Reading a minibinder's interface with Trp repressor

The only cysteine in this bacterial Trp repressor sequence sits in a helix, just past a short loop and among several positively charged side chains. That patch is the site for an 86-residue helical minibinder.

Target sequence: MTDYDELIAVFASTTDTEKMKQLLDELLTPHEKKSVLLRWNLMNDLYQGMPQRGIASKYGISLCKVTRGSRILKQKDSYSRRLLSDKYDDHIQL

Starting binder: SEADRFLLEQDDFMGDVIDRLKAGLITTKQAWQFREAAKKKFKAMIEKLKKDPNVEEGKKQIKEVLEVNKMITNDLAEVSEKVENQ

Here is the predicted structure of the unmutated complex.
């Protein structure tokens, strides 16, 4: 039985975009992919300062799903926040 | 922390329940049945946090767990009212 860390190692070693897409298409249903993408998109909106009820309305989802994203971004060592900082912040500011 | 992971799981679970209610896939009665089951898990987490050797950290986490529990109830109540007024 493959444990979770072994699966994560497969993701970490899959650096080609086409192969990563193929892997996710094989592992996830269309609904699961949509859910994962939604989580990433709402965290992008949160990072950019969009109000939580506005995000819920934009995607037609419960406020609970938005507050889940907010909680992740508020964690001290959030990797998602680090990635969003790299995407949106001015990299000259250290 | 275990409390942080618990809260993420509860937001995800109740988020799905509320979305299914909005979509007409479950009734308000069914949604509140899921909510009552989730409240039992909140009670259990609070009792576990009362036993935290770090008393001040336990009190802080209990306050946050109670706040999220209330926020979820308010969200479900708001959606339930809208659905029943349709």
């Amino acid at each position: 039985m493959t444990d979770y860390d072994e699966l994560i190692a497969v993701f970490a070693s899959t650096t080609d975009t086409e192969k990563m897409k193929q892997l996710l298409d094989e592992l996830l249903t269309p609904h699961e992919k949509k859910s994962v993408l939604l989580r990433w998109n709402l965290m992008n909106d949160l990072y950019q300062g969009m109000p939580q009820r506005g995000i819920a309305s934009k995607y037609g989802i419960s406020l609970c799903k938005v507050t889940r994203g907010s909680r992740i971004l508020k964690q001290k060592d959030s990797y998602s926040r680090r990635l969003l900082s790299d995407k949106y912040d001015d990299h000259i500011q250290l | 922390s275990e409390a942080d992971r618990f809260l993420l799981e509860q937001d995800d679970f109740m988020g799905d329940v509320i979305d299914r209610l909005k979509a007409g896939l479950i009734t308000t009665k069914q949604a509140w049945q899921f909510r009552e089951a989730a409240k039992k898990k909140f009670k259990a987490m609070i009792e576990k946090l009362k036993k935290d050797p770090n008393v001040e950290e336990g009190k802080k986490q209990i306050k946050e767990v109670l706040e999220v529990n209330k926020m979820i109830t308010n969200d479900l109540a708001e959606v339930s009212e809208k659905v029943e007024n349709q």

Every structure and binding outcome here is a computed prediction, with no affinity measurement behind it. Each variant is made from, and compared with, the baseline, meaning the best design so far.

Is binding to the target preserved in the G15S, D16G, V68F variant?

Prediction: No, it is greatly reduced. In the binder's first helix, G15 makes a backbone hydrogen bond to target S62 and D16 a salt bridge to target K65, while V68, in the third helix, only grazes target R71. The variant has no reliable pose. Crowding or lost charge pairing could be responsible.

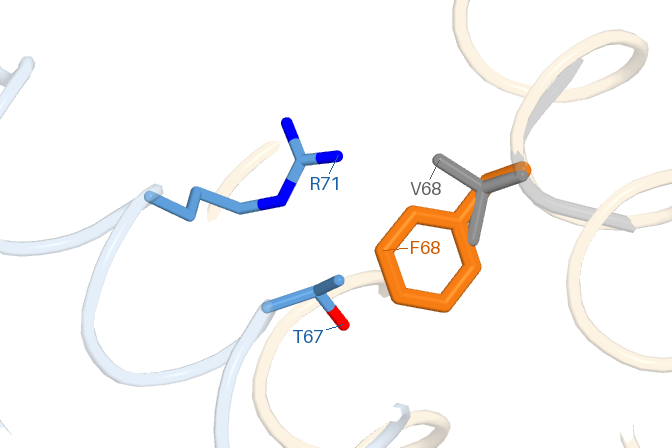
V68F, overlaid on the earlier pose near target T67 and R71, with the old side chain gray, the new one orange and target residues blue. Only one of the repeated predictions is pictured each time, with dashes for its possible hydrogen bonds; the text follows the consensus of the predictions, so the two can differ.

Does binding survive D4E, L7E and I18T intact?

Prediction: No, it weakens sharply. In the first helix, D4 brushes target R71 and Q75, L7 rests against target R71, and I18 against target S62. Making two hydrophobic side chains polar may remove useful packing, but the variant cannot be placed with confidence.

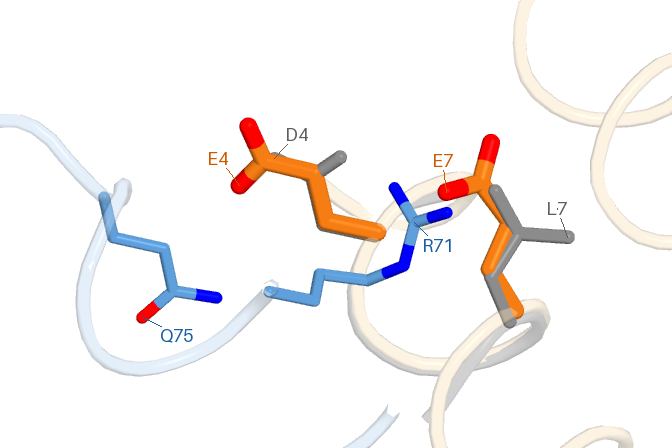
L7E and D4E, overlaid on the earlier pose near target R71 and Q75.

Is the D11I, E64Q, I72F variant a gain or a loss for binding?

Prediction: Seemingly a large loss. Binder D11 hydrogen-bonds to target T67 and lies against R68. From the third helix, E64 pairs with target R71 and I72 touches the target cysteine, C64. Removing two charges while adding an aromatic ring leaves no convincing complex, and no single mutation can be blamed.

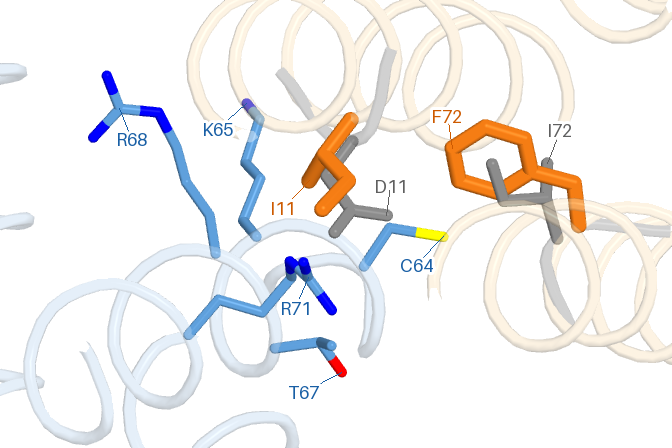
D11I and I72F with target C64, T67, R68 and R71.

What is the verdict on L7N, D12G and K22R: tighter, looser or the same binding?

Prediction: Much looser. In the baseline, L7 leans on target R71, D12 forms a salt bridge with target R39, and K22 hydrogen-bonds to the backbone of target I61. Glycine cannot keep that bridge and may loosen the first helix, though the variant's own contacts are uncertain.

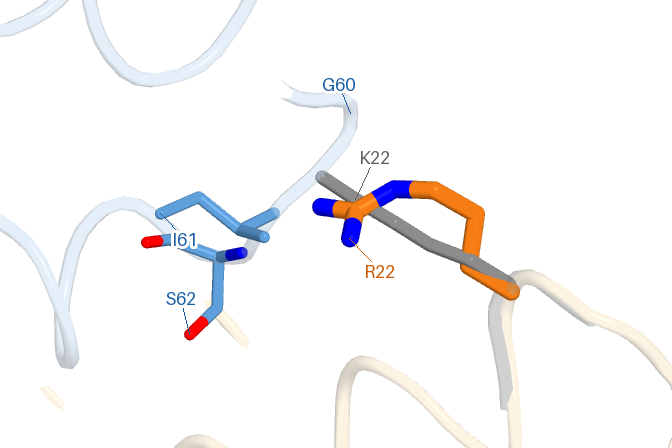
K22R beside target G60, I61 and S62.

Is binding preserved in the D19Y variant?

Prediction: No, it is severely reduced. D19, in the first helix, lies against target I61 and K65, hydrogen-bonds to the S62 backbone and forms a salt bridge with K65. Tyrosine gives no dependable pose, probably because a large neutral ring cannot replace a compact carboxylate serving both backbone and lysine.

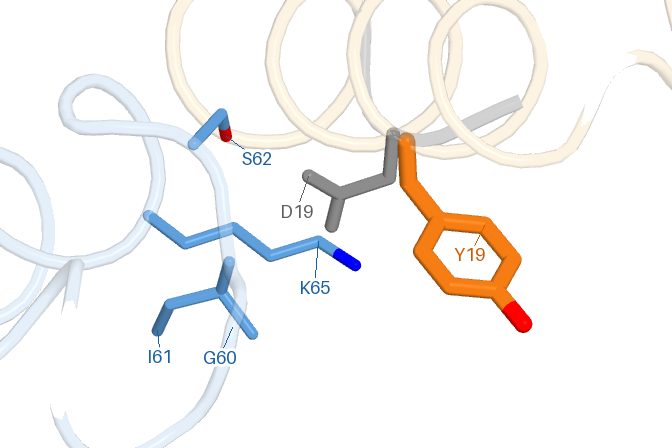
D19Y, overlaid on the earlier pose near target I61, S62 and K65.

Does binding survive D11S, D12Y and D75N intact?

Prediction: No, it weakens greatly. Three acids disappear: D11 at target T67, D12 at target R39, and the third helix's D75, which hydrogen-bonds to the backbone of target L63 and C64. No clear docking emerges, plausibly because this positive site favors a negative partner.

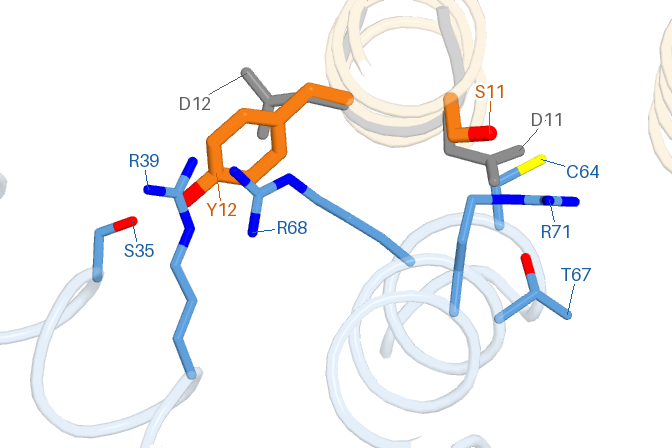
D11S and D12Y, overlaid on the earlier pose near target R39, T67 and R68.

Is D12Y alone a gain or a loss for binding?

Prediction: Seemingly a large loss. This mutation is enough by itself to leave the binder without a trustworthy pose. Neither tyrosine nor the earlier glycine can form a salt bridge with target R39, which suggests that the charge matters.

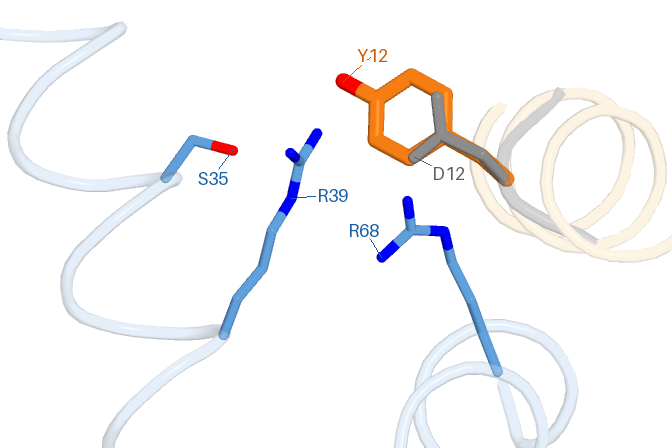
D12Y with target S35, R39 and R68.

What is the verdict on K22M: tighter, looser or the same?

Prediction: Tighter. This first-helix position trades lysine's hydrogen bond to the target I61 backbone for methionine's packing against I61 and S62. A flexible nonpolar chain may suit this loop because it covers the isoleucine without burying a charge. K22M joins the baseline.

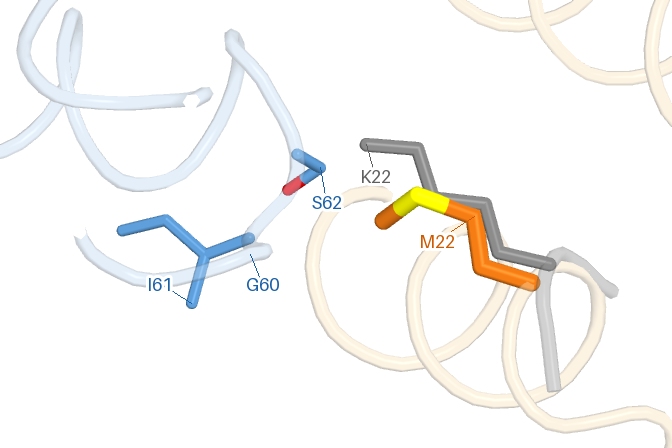
K22M beside target G60, I61 and S62.

Is binding preserved in the E78P variant?

Prediction: No, it falls steeply. Binder E78 forms a salt bridge with target R53, whereas the variant has no credible placement. Proline removes the charge and tends to disrupt helices, so either the lost bridge or a distorted third helix could explain the result.

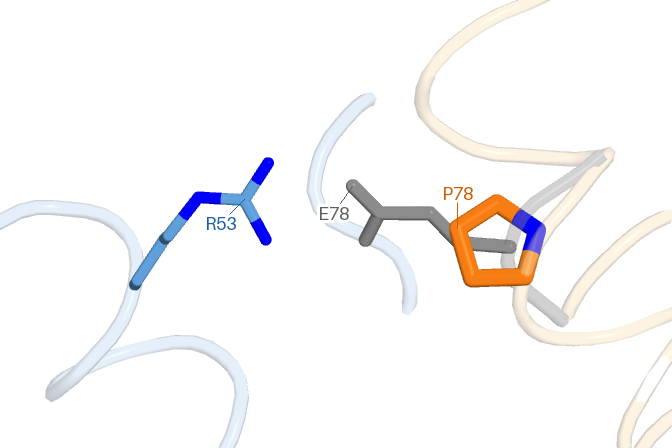
E78P, overlaid on the earlier pose near target R53.

Does binding survive D19W intact?

Prediction: No, it weakens drastically. Tryptophan replaces the carboxylate that engages the target's S62 backbone and K65, and the docking becomes uncertain. Two aromatic replacements now point to a need for small size, negative charge or both.

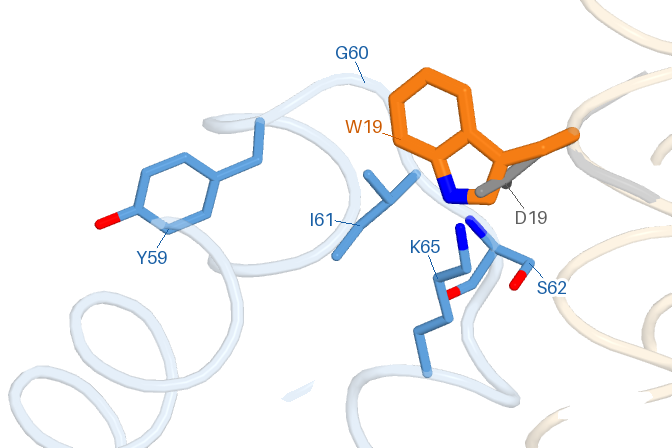
D19W, overlaid on the earlier pose near target Y59, I61, S62 and K65.

Is the D4E, D52L, D75E variant a gain or a loss?

Prediction: Seemingly neither; a wash. Binder position 4 shifts its glancing contact from target R71 to Q75, and loop position 52 has no lasting contact either way. E75 keeps the hydrogen bonds to the target's L63 and C64 backbone and adds one to S62.

Elsewhere, binder L8 gains packing with target R68 and binder D11 a bridge to target R71. Binder G15 and M22 lose contacts with target S62, as does binder I72 with target C64. These changes may cancel, and the baseline stays.

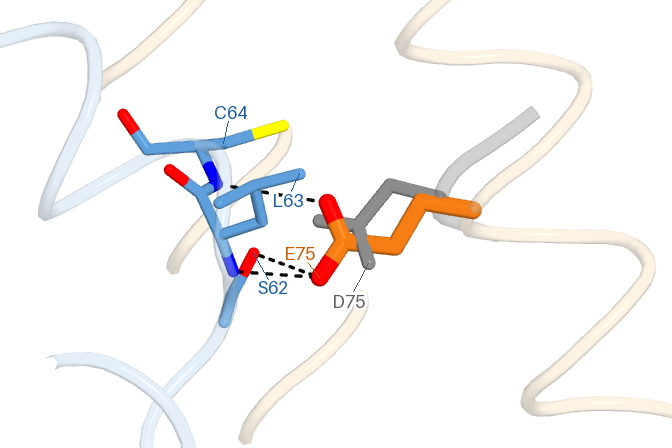
D75E with target S62, L63 and C64.

What is the verdict on G15D: tighter, looser or the same?

Prediction: Far looser. Binder G15 comes close enough to target S62 for a backbone hydrogen bond. Aspartate yields no reliable pose, as with the earlier variant containing serine here. There may be little room for a side chain, even one whose charge suits the site.

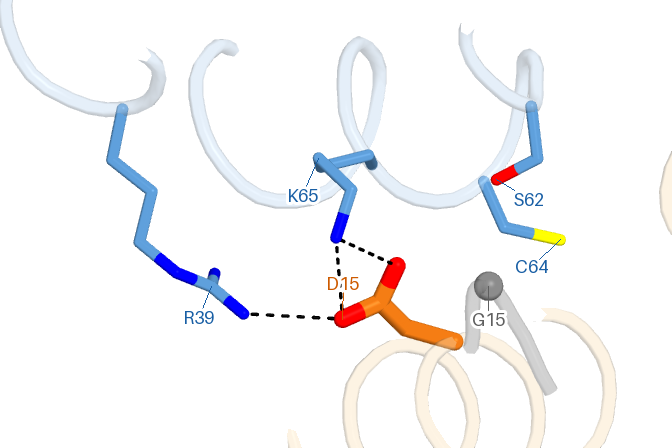
G15D with target R39, S62, C64 and K65.

Is binding preserved in the K40A, D75E, S80A variant?

Prediction: Preserved and improved. E75 again keeps its hydrogen bonds to the target backbone and adds one to target S62. Binder positions 40 and 80, in the second and third helices, make no steady target contact before or after, though alanine may stabilize those helices.

Binder D4 gains a salt bridge with target R71, while G15 and M22 lose contacts with target S62, and M71 with target T67. Since D75E also appears in a neutral variant, it cannot take sole credit. All three mutations enter the baseline.

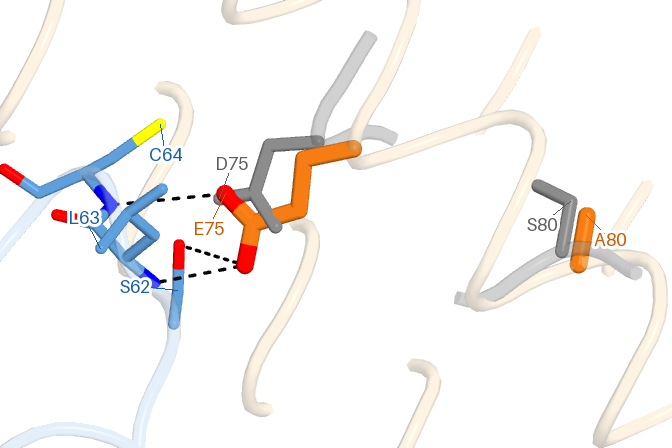
D75E and S80A, shown with target S62, L63 and C64.

Does binding survive D4E alone intact?

Prediction: No, it weakens greatly. Binder D4 now bridges to target R71, and the longer glutamate gives no dependable pose. The same mutation is tolerated in the earlier combination, where D4 begins with only a marginal contact. The new bridge may require aspartate's shorter reach, but the contacts do not fully explain so large a loss.

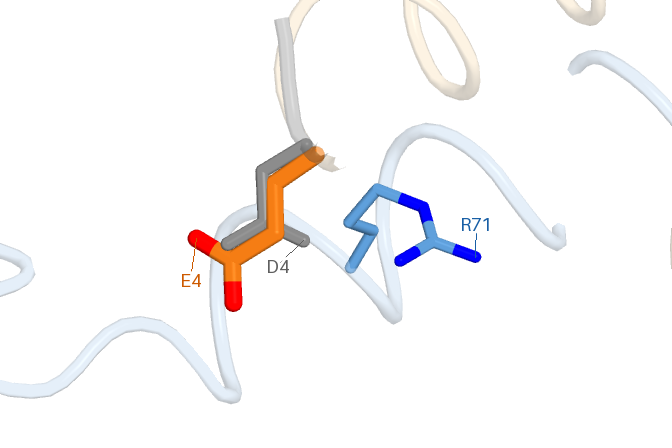
D4E, overlaid on the earlier pose near target R71.

Is D11L a gain or a loss for binding?

Prediction: Seemingly a gain. Aspartate touches target C64 and R68 and hydrogen-bonds to T67; leucine nestles against all three. Binder G15 regains its bond to target S62, and M71 its packing with target T67. Meanwhile, binder L7 and L8 release target R71, and E75 loses its hydrogen bond to target S62.

Nonpolar packing appears to suit this spot. The earlier losses with isoleucine or serine here may reflect their shapes or their companion mutations. D11L joins the baseline.

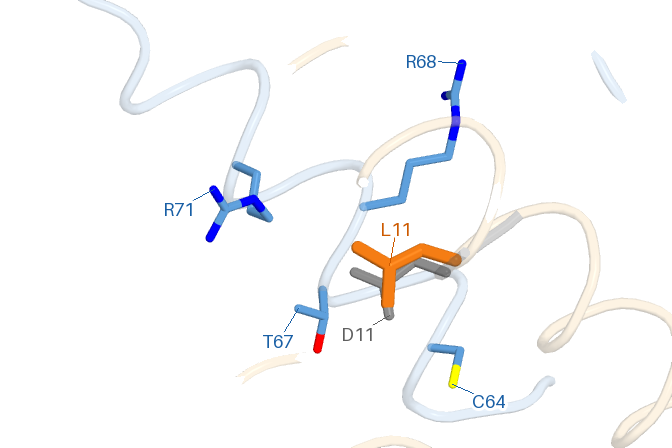
D11L with target C64, T67, R68 and R71.

What is the verdict on E64D: tighter, looser or the same?

Prediction: About the same. Both acids form a salt bridge with target R71, whose flexible side chain perhaps absorbs the difference in length. The baseline keeps E64.

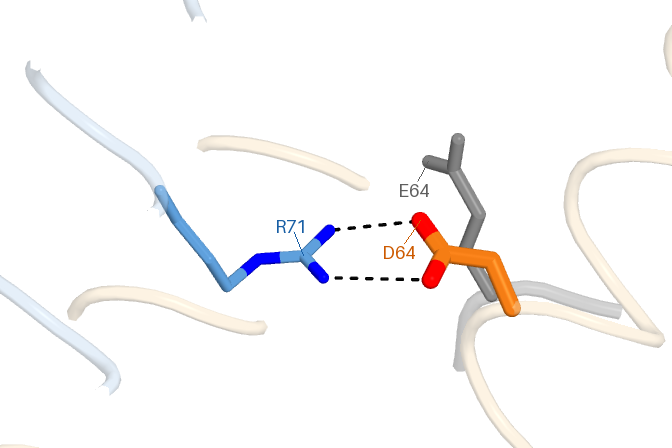
E64D beside target R71.

The best design carries K22M, K40A, D75E, S80A and D11L. It has a confidently modelled interface and is predicted to bind far better than the starting binder.

Final sequence: SEADRFLLEQLDFMGDVIDRLMAGLITTKQAWQFREAAKAKFKAMIEKLKKDPNVEEGKKQIKEVLEVNKMITNELAEVAEKVENQ

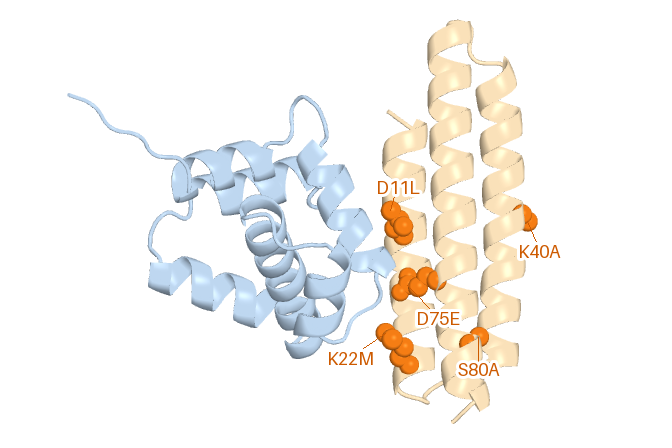
The whole final complex, with the target pale blue, the binder pale orange and side chains that differ from the start as orange spheres.

The predictions favor nonpolar packing from the binder's first and third helices, flanked by acids. Binder L11, M71 and I72 gather around target C64, binder L8 meets target R68 and I72, and binder I18 and M22 cover the target loop around S62. Among the binder's acids, D12 pairs with target R39, D16 and D19 with K65, E78 with R53, and either acid at position 64 with R71. Binder E75 holds the backbone of target L63 and C64.

The predictions also favor keeping glycine at binder position 15 and, in this design, aspartate at position 4. They argue against aromatic rings at positions 12 and 19, proline at 78, and removing several interface acids at once.